# Mutating a two-helix minibinder against a DUF1273 domain

The target is a DUF1273 domain-containing protein from Bacillota, and the chain shown may be only one domain of it.

Target sequence: MTITFCGHSNFSFDNTIKQKLKKLLLQEIRKNPACKFYLGGYGDFDSLCLNILKEIKADFPTIELLFITPYLNDNYSKLETAKLYYDGIIYPPLENVPRRFCILKRNEWMVDEADLVIAFVKYSWGGAAKTLEYVKRKKVKFFNLAELH

The site combines strand residues (Glu64 and Gly88 to Ile90), a helix running from Tyr76 to Leu84, and loops that include Pro61 to Ile63 and Tyr86 to Asn96. It offers greasy and aromatic surface at Leu72, Tyr76, Leu79 and Tyr91, acidic side chains at Glu64, Asp87 and Glu95, and a basic one at Lys83.

The starting binder is an 82-residue minibinder that meets this site with two helices.

Starting binder: QKKKKKKIIKQLKALLLRVYLRYKHQISKLEQRIKKQAKKAKGGNKKEKEKLENLEKILKILKEQMPESVMKLLKKIEKVKQ

Computed backbone of the complex, before any changes:
Amino acid sequence: MTITFCGHSNFSFDNTIKQKLKKLLLQEIRKNPACKFYLGGYGDFDSLCLNILKEIKADFPTIELLFITPYLNDNYSKLETAKLYYDGIIYPPLENVPRRFCILKRNEWMVDEADLVIAFVKYSWGGAAKTLEYVKRKKVKFFNLAELH
Amino acid sequence: QKKKKKKIIKQLKALLLRVYLRYKHQISKLEQRIKKQAKKAKGGNKKEKEKLENLEKILKILKEQMPESVMKLLKKIEKVKQ
């Protein structure tokens, strides 16, 4: 089972959202402790997800945290550093994608590979909103924490 | 307690196999992409040569990470065994 994330890169999350996210992640991991998590490595929602998953991994050592990089040529030292925070890296087939679209196409690739998307999309503009619209068009299962009570 | 350890070891062994197969697949696919890109780069185009160099950098990273990831999991399995 592969889970990916879609959320605002600049947002201040309160404890209620953090607790909902952790509860949802634990529910999914208890169903399948061999879950793979695709992470983009940028922004506040992605950092929140990584931090919570690292806490959970202490009790669920079979989960995998995988960094999905949109770039190569300026990122070599960053890719080496990613070994410290993630269990591995994946570079999607983006070598023919113009640089200005690499983040968008990387996000679409993560959705195409995912069985579930966990989102925090409050606003209708920006990259996270575009990715969530892609999720809906592809009919991938998702939960949007910005809409859950 | 010994029942829980045996279950965790079985899960870690399954994860080890999955991790190895994932790397093997990634490396094989990337080698195919590099072969195609090398043909495009033979014409001397700077952009095609840059794409080839970038793919080769990723291949190097994956080939280094695979044995490190396998060894890390083997060490986890031994630690659980005591």

In its modelled complex, helix 1 places Leu15 on the target's Thr62 and Glu64 and pairs Arg33 with Glu95. Helix 2 sets Ile58 against Leu72 and Tyr91, and Glu68 pairs with Lys83.

Everything below is computed: a structure prediction model's view of the interface, not a laboratory assay, supplies the structures and decides the outcomes. Each mutant is compared with the incumbent, the best design so far, and replaces it only if its computed binding is better.

## 1. R22G and S69Q

This mutant combines R22G on helix 1 with S69Q on helix 2. Computed binding goes up sharply, and both mutations enter the incumbent. Arg22 gives up a salt bridge with the target's Glu64 and contact with Leu66; Gly22 replaces them with nothing. Ser69 only grazes Asp87, whereas Gln69 hydrogen-bonds to the backbone of Lys83 and Tyr86. The longer, polar glutamine probably helps, but the pair is not separated.

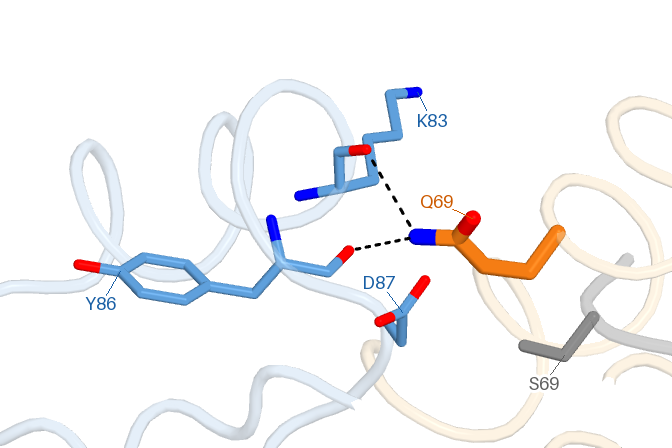
S69Q with target residues Lys83, Tyr86 and Asp87; the old side chain is gray, the new one orange and the target's residues blue. Throughout, dashed lines are the polar contacts of just the one model drawn; some don't hold up in repeat predictions, and the text doesn't count them.

## 2. L15V and K40R

L15V and K40R, both on helix 1, send computed binding down sharply, so the incumbent stays. Leu15 rests on the target's Thr62 and Glu64; Val15 keeps only Thr62, and neighboring Gln11 loses its own contact there. Arg40 gains a hydrogen bond to Asn96, which does not rescue the mutant. Valine's shorter side chain may leave this patch poorly covered.

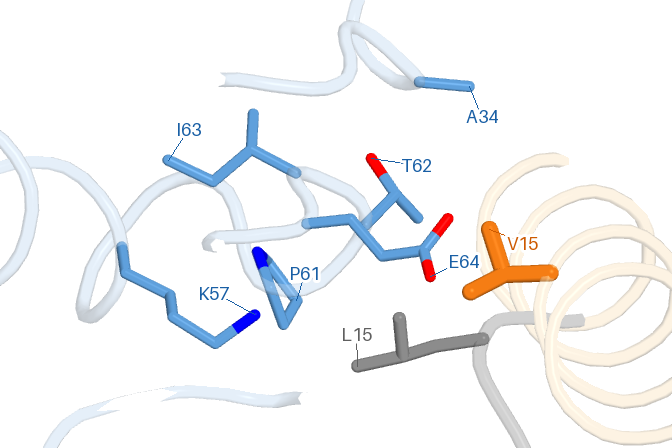
L15V, shown with target residues Ala34, Lys57, Pro61, Thr62, Ile63 and Glu64.

## 3. L15Y and N54Y

Here L15Y on helix 1 joins N54Y on helix 2. Computed binding drops sharply and the incumbent is kept. Leu15 covers the target's Thr62 and Glu64, while Asn54 touches Leu72 and Asn73 and hydrogen-bonds to Tyr76. The model settles on no reliable placement for either tyrosine, so their contacts cannot be read. Both are much bulkier than what they replace, which may be the difficulty.

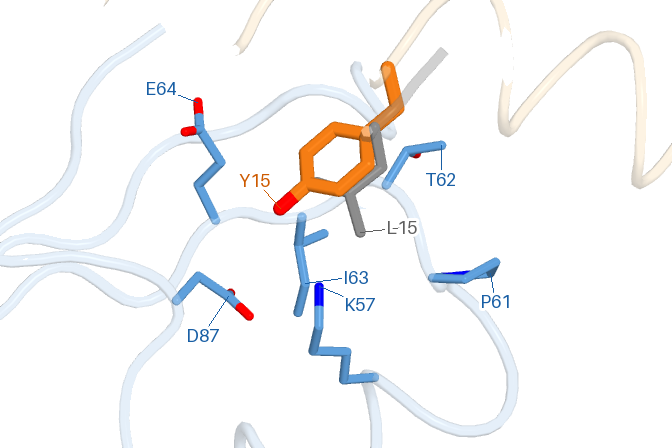
L15Y beside target residues Lys57, Pro61, Thr62, Ile63, Glu64 and Asp87.

## 4. Q26L and K57I

With Q26L on helix 1 and K57I on helix 2, computed binding goes down by a large margin; the incumbent stands. Gln26 lies against the target's Ile90, and the binder's Lys57 lies along Tyr76. The new side chains have no dependable modelled position. Both mutations swap a polar or charged group for a purely greasy one, a plausible cost at the edge of an interface.

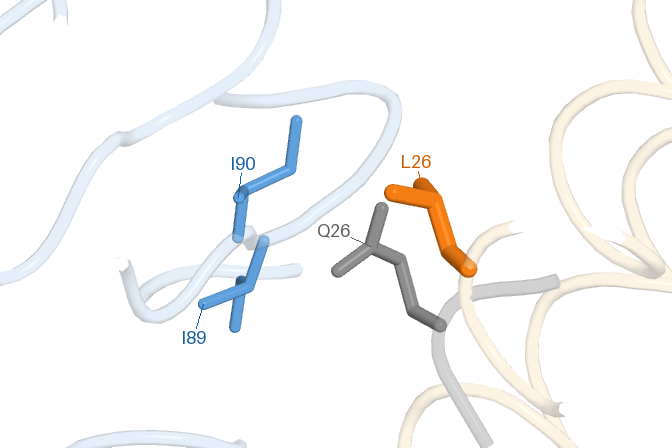
Q26L with target residues Ile89 and Ile90.

## 5. K6E and Y23F

K6E and Y23F both fall on helix 1. Computed binding is far lower, and neither mutation is kept. Residue 6 has no lasting target contact as lysine or as glutamate. Tyr23 sits on the target's Gly88, but Phe23 merely brushes Asp87. Phenylalanine differs only in lacking the hydroxyl, so that group may matter, though the incumbent shows no hydrogen bond from it. The contacts do not fully explain so large a fall.

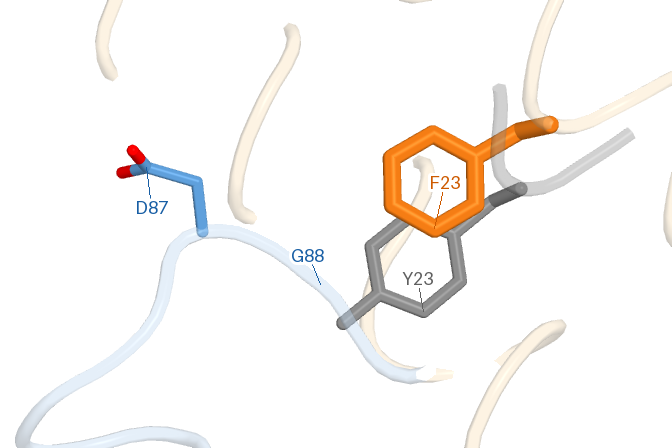
Y23F near target residues Asp87 and Gly88.

## 6. Y23E and E68D

Y23E on helix 1 is paired with E68D on helix 2, and the computed binding goes down sharply. The incumbent remains. Tyr23 covers the target's Gly88, and Glu68 forms a salt bridge with Lys83. Neither replacement is placed with confidence. Aspartate keeps the negative charge of glutamate but is shorter, so it may reach Lys83 less well; Glu23 lacks tyrosine's ring.

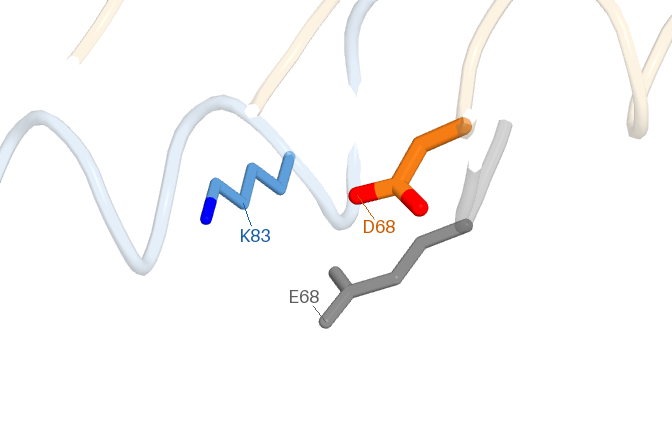
E68D facing target residue Lys83.

## 7. L55V and E68M

Two helix 2 mutations, L55V and E68M, bring a steep fall in computed binding, leaving the incumbent in place. Leu55 fills against the target's Leu72 and Tyr91, but the smaller Val55 touches Glu95 instead. Glu68 loses its salt bridge with Lys83, since methionine carries no charge, and Met68 makes only slight contact. Losing greasy cover and a charge pair together offers a reasonable explanation, without showing which loss weighs more.

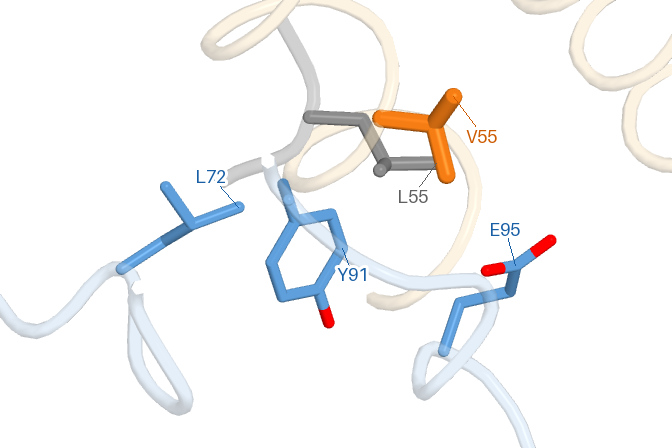
L55V with target residues Leu72, Tyr91 and Glu95.

## 8. V19L and Q69R

V19L on helix 1 and Q69R on helix 2 lower computed binding sharply, and the incumbent is unchanged. Val19 touches the target's Glu64; Leu19 holds no lasting contact. Arg69 trades hydrogen bonds to the backbone of Lys83 and Tyr86 for one to the backbone of Asp87, and adds a salt bridge with Glu64. That new charge pair is not enough. A positive arginine may suit the neighborhood of Lys83 less than neutral glutamine does.

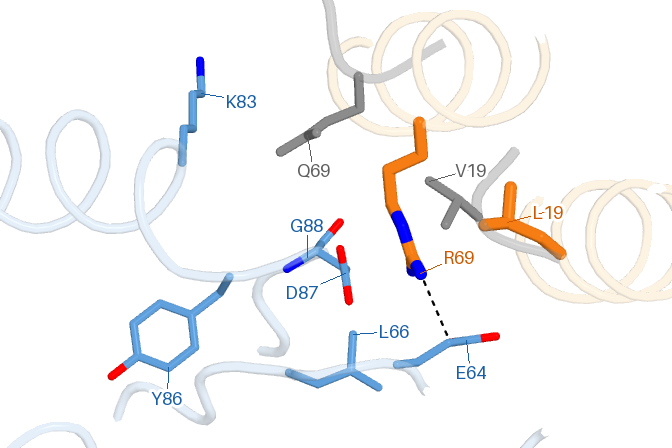
Q69R and V19L with target residues Glu64, Leu66, Lys83, Tyr86, Asp87 and Gly88.

## 9. R33I and K72Y

The next mutant carries R33I on helix 1 and K72Y on helix 2. Its computed binding is far below the incumbent's, which stays. Arg33 pairs with the target's Glu95 and hydrogen-bonds to the backbone of Tyr91 and Pro92, while Lys72 hydrogen-bonds to the backbone of Lys83. No trustworthy position emerges for either new side chain. Isoleucine can form neither a salt bridge nor a side-chain hydrogen bond, a likely part of the loss.

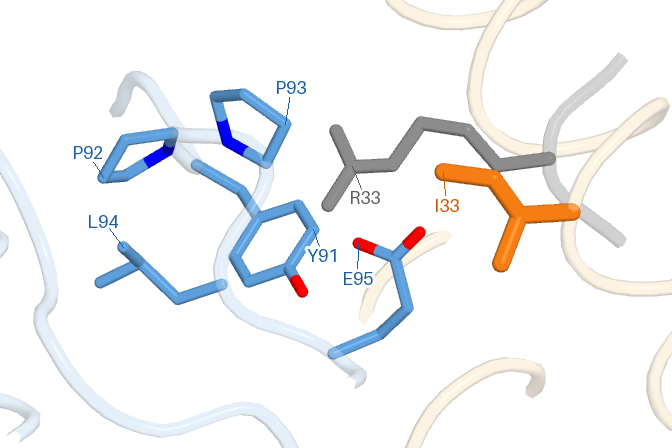
R33I with target residues Tyr91, Pro92, Pro93, Leu94 and Glu95.

## 10. V19Y and K57L

V19Y on helix 1 and K57L on helix 2 take computed binding down sharply; the incumbent holds. Val19 is a small side chain against the target's Glu64, and the binder's Lys57 rests on Tyr76. The model is unsure where Tyr19 and Leu57 go. Tyrosine's bulk may be hard to fit at position 19, while leucine removes the positive charge at 57.

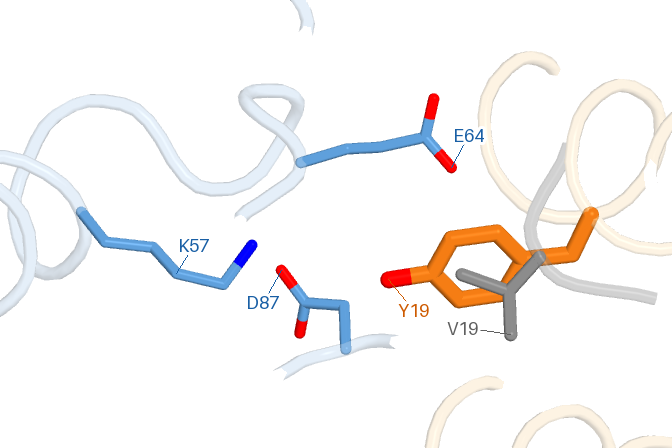
V19Y with target residues Lys57, Glu64 and Asp87.

## 11. L15K and K72A

Combining L15K on helix 1 with K72A on helix 2, this mutant loses computed binding, though less severely than a sharp drop, and the incumbent stays. Lys15 gains a salt bridge with the target's Asp87 and hydrogen bonds to the backbone of Pro61 and Ile63, despite lying near the target's Lys57. Ala72 loses Lys72's hydrogen bond to the backbone of Lys83. Alanine is too short to replace that bond, which may outweigh the gains at 15.

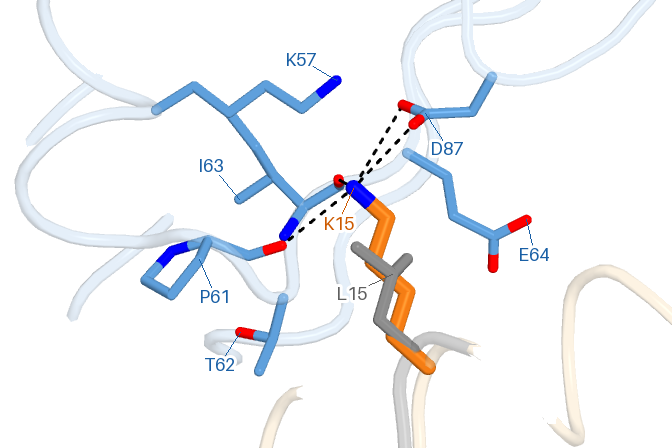
L15K with target residues Lys57, Pro61, Thr62, Ile63, Glu64 and Asp87.

## 12. L12W and R33W

L12W and R33W place two tryptophans on helix 1. Computed binding falls sharply and the incumbent is retained. Leu12 covers the target's Pro61, and Arg33 holds Glu95 by a salt bridge along with the backbone of Tyr91 and Pro92. Neither tryptophan has a reliable modelled placement. At 33, the uncharged ring cannot replace arginine's pairing with Glu95, which probably contributes.

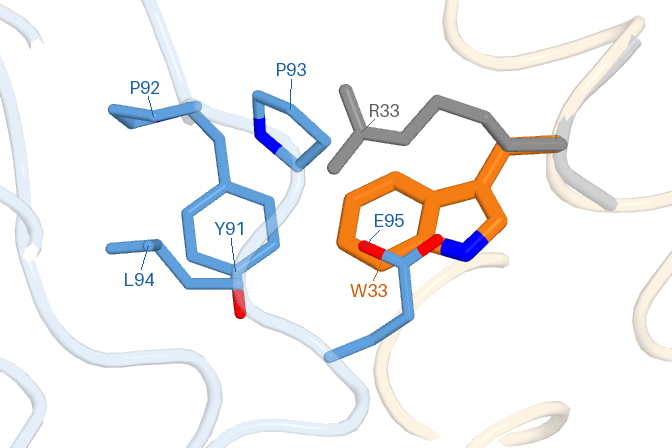
R33W laid onto the earlier design's pose, with target residues Tyr91, Pro92, Pro93, Leu94 and Glu95.

## 13. L15M and K57G

L15M on helix 1 and K57G on helix 2 produce a large decrease in computed binding, so the incumbent persists. Met15 keeps Leu15's contacts with the target's Thr62 and Glu64. Gly57, however, has no side chain to lay over Tyr76, and contact there almost vanishes. Gln11 and Tyr23 also lose their contacts with Thr62 and Gly88. The missing lysine is the plainer suspect, but the two mutations are not tested apart.

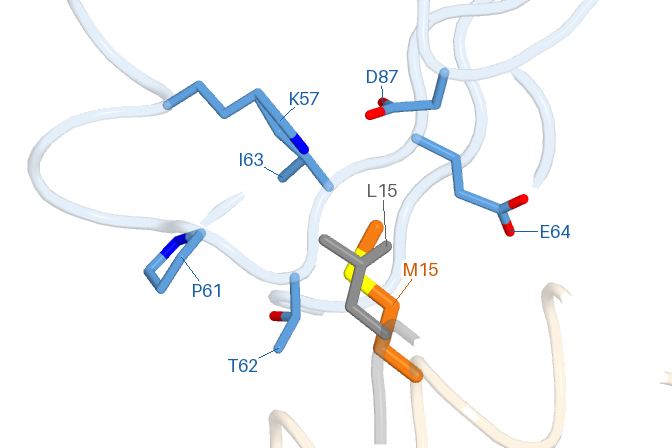
L15M with target residues Lys57, Pro61, Thr62, Ile63, Glu64 and Asp87.

## 14. Y23K and E68R

In this mutant, Y23K on helix 1 accompanies E68R on helix 2. Computed binding goes down sharply, and the incumbent carries on. Tyr23 sits on the target's Gly88 and Glu68 pairs with Lys83; the replacements have no dependable position. Arg68 would bring a positive charge toward the positive Lys83, reversing an attraction into a probable repulsion.

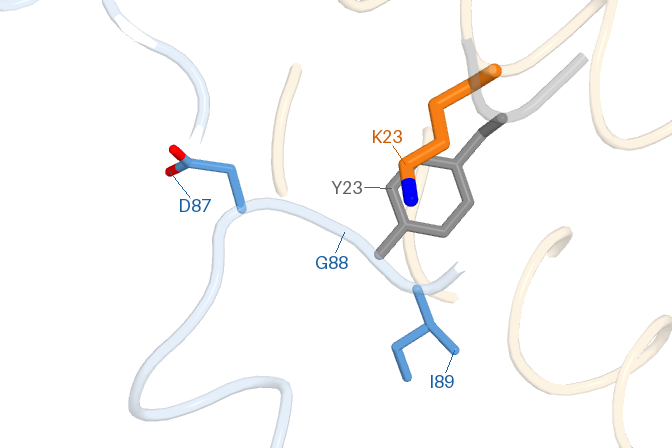
Y23K with target residues Asp87, Gly88 and Ile89.

## 15. L15I and Q26R

L15I and Q26R, both on helix 1, again lead to much weaker computed binding, and neither is adopted. Leu15 touches the target's Thr62 and Glu64, and Gln26 lies on Ile90. Where the new side chains settle is unclear. Arginine is larger than glutamine and charged, which may sit poorly beside greasy Ile90.

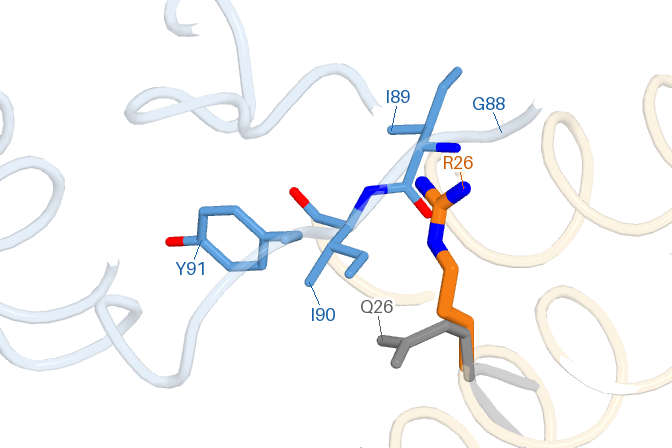
Q26R laid onto the earlier design's pose, with target residues Gly88, Ile89, Ile90 and Tyr91.

## 16. L15K and I58F

L15K on helix 1 returns, now with I58F on helix 2. Computed binding goes up, and both mutations join the incumbent. Lys15 again pairs with the target's Asp87 and hydrogen-bonds to the backbone of Pro61 and Ile63. Phe58 keeps Ile58's contacts with Leu72 and Tyr91 and adds Ile89. The larger aromatic ring plausibly covers more greasy surface, but the gain belongs to the pair.

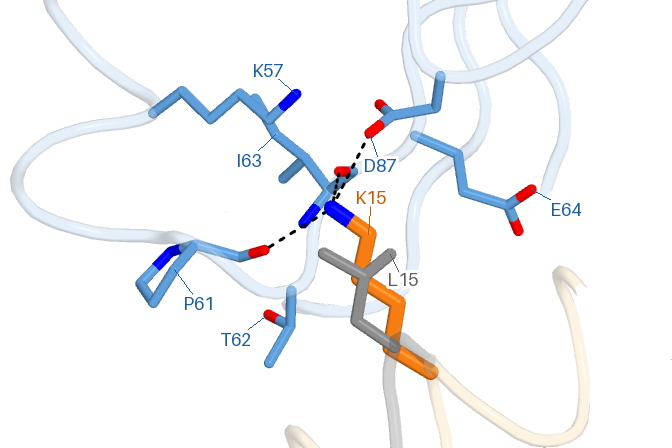
L15K with target residues Lys57, Pro61, Thr62, Ile63, Glu64 and Asp87.

## 17. K51E and I61L

K51E and I61L both change helix 2. Computed binding rises, and the incumbent now includes them. Lys51 gives up a hydrogen bond to the target's Asn96, and Glu51 lies against Glu95, while binder Gln37 picks up a bond to Asn96. Leu61 keeps Ile61's contacts with Tyr76, Leu79 and Glu80. These contacts do not clearly explain the gain, as two glutamates side by side are not an obvious advantage.

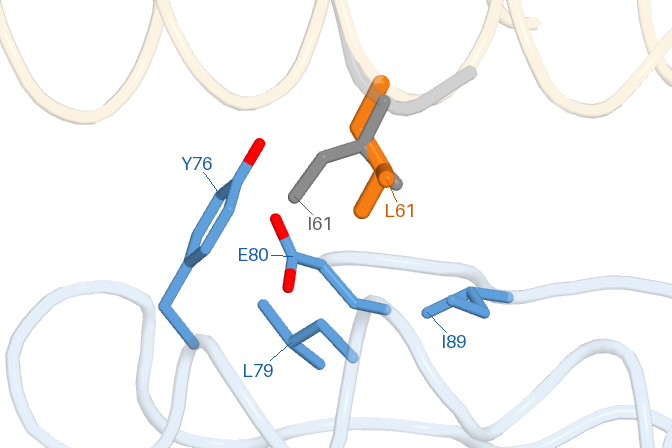
I61L with target residues Tyr76, Leu79, Glu80 and Ile89.

## 18. K15E and Y23I

K15E and Y23I, both on helix 1, cause computed binding to plunge, and the incumbent stands. Lys15 loses its salt bridge with the target's Asp87 and its backbone hydrogen bonds; Glu15 just reaches Thr62. Tyr23, which now hydrogen-bonds to the backbone of Asp87 and covers Gly88, becomes an isoleucine with no lasting contact. A negative charge at 15, near acidic Asp87 and Glu64, is probably unfavorable.

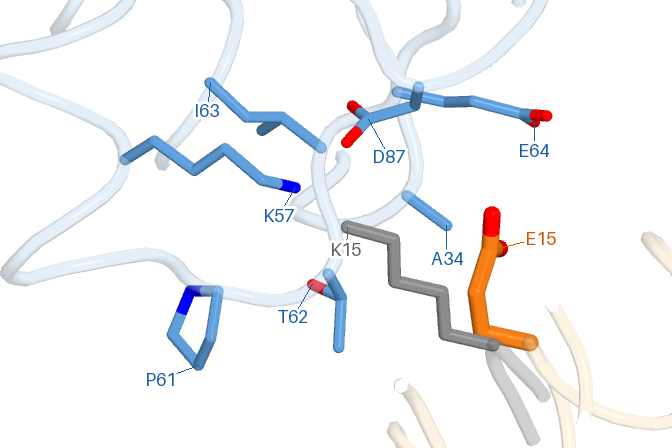
K15E with target residues Ala34, Lys57, Pro61, Thr62, Ile63, Glu64 and Asp87.

## The final design

The overall best is the mutant that introduces K51E and I61L. Relative to the starting binder it carries L15K, R22G, K51E, I58F, I61L and S69Q, and its computed binding is far better.

Final binder: QKKKKKKIIKQLKAKLLRVYLGYKHQISKLEQRIKKQAKKAKGGNKKEKEELENLEKFLKLLKEQMPEQVMKLLKKIEKVKQ

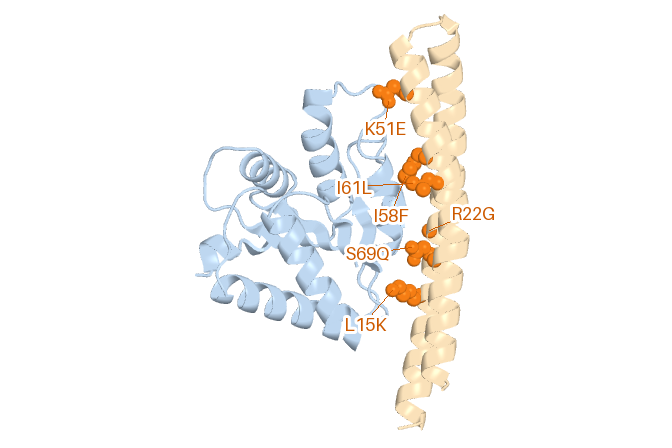
The whole final complex, with the target pale blue, the binder pale orange and the side chains that differ from the start as orange spheres.

## What this target wants from a binder

The predictions favor a helix 1 that is polar and specific. Position 15 does best as lysine, near Asp87 and the backbone of Pro61 and Ile63, though its gain arrives with I58F and the same mutation loses alongside K72A. Tyrosine is favored at 23, glutamine at 26 and arginine at 33, where Glu95 offers a partner. A small valine suits 19. Every replacement tried at these four positions falls sharply, but always in a pair.

Helix 2 needs greasy cover over Leu72, Tyr76, Leu79 and Tyr91: phenylalanine at 58, leucine at 61 and leucine at 55. Lysine is favored at 57, glutamate at 68 to meet Lys83, and glutamine at 69 to reach nearby backbone. Lysine at 72 also looks worth keeping.

What to avoid is a negative charge at 15, a positive one at 68, and greasy replacements at 26, 33 or 57. Added contacts alone are a poor guide: Arg69 gains a salt bridge, yet its mutant falls sharply. Since most mutations are tested in pairs, separating them is the natural next step, and only experiment can show whether any of these designs binds.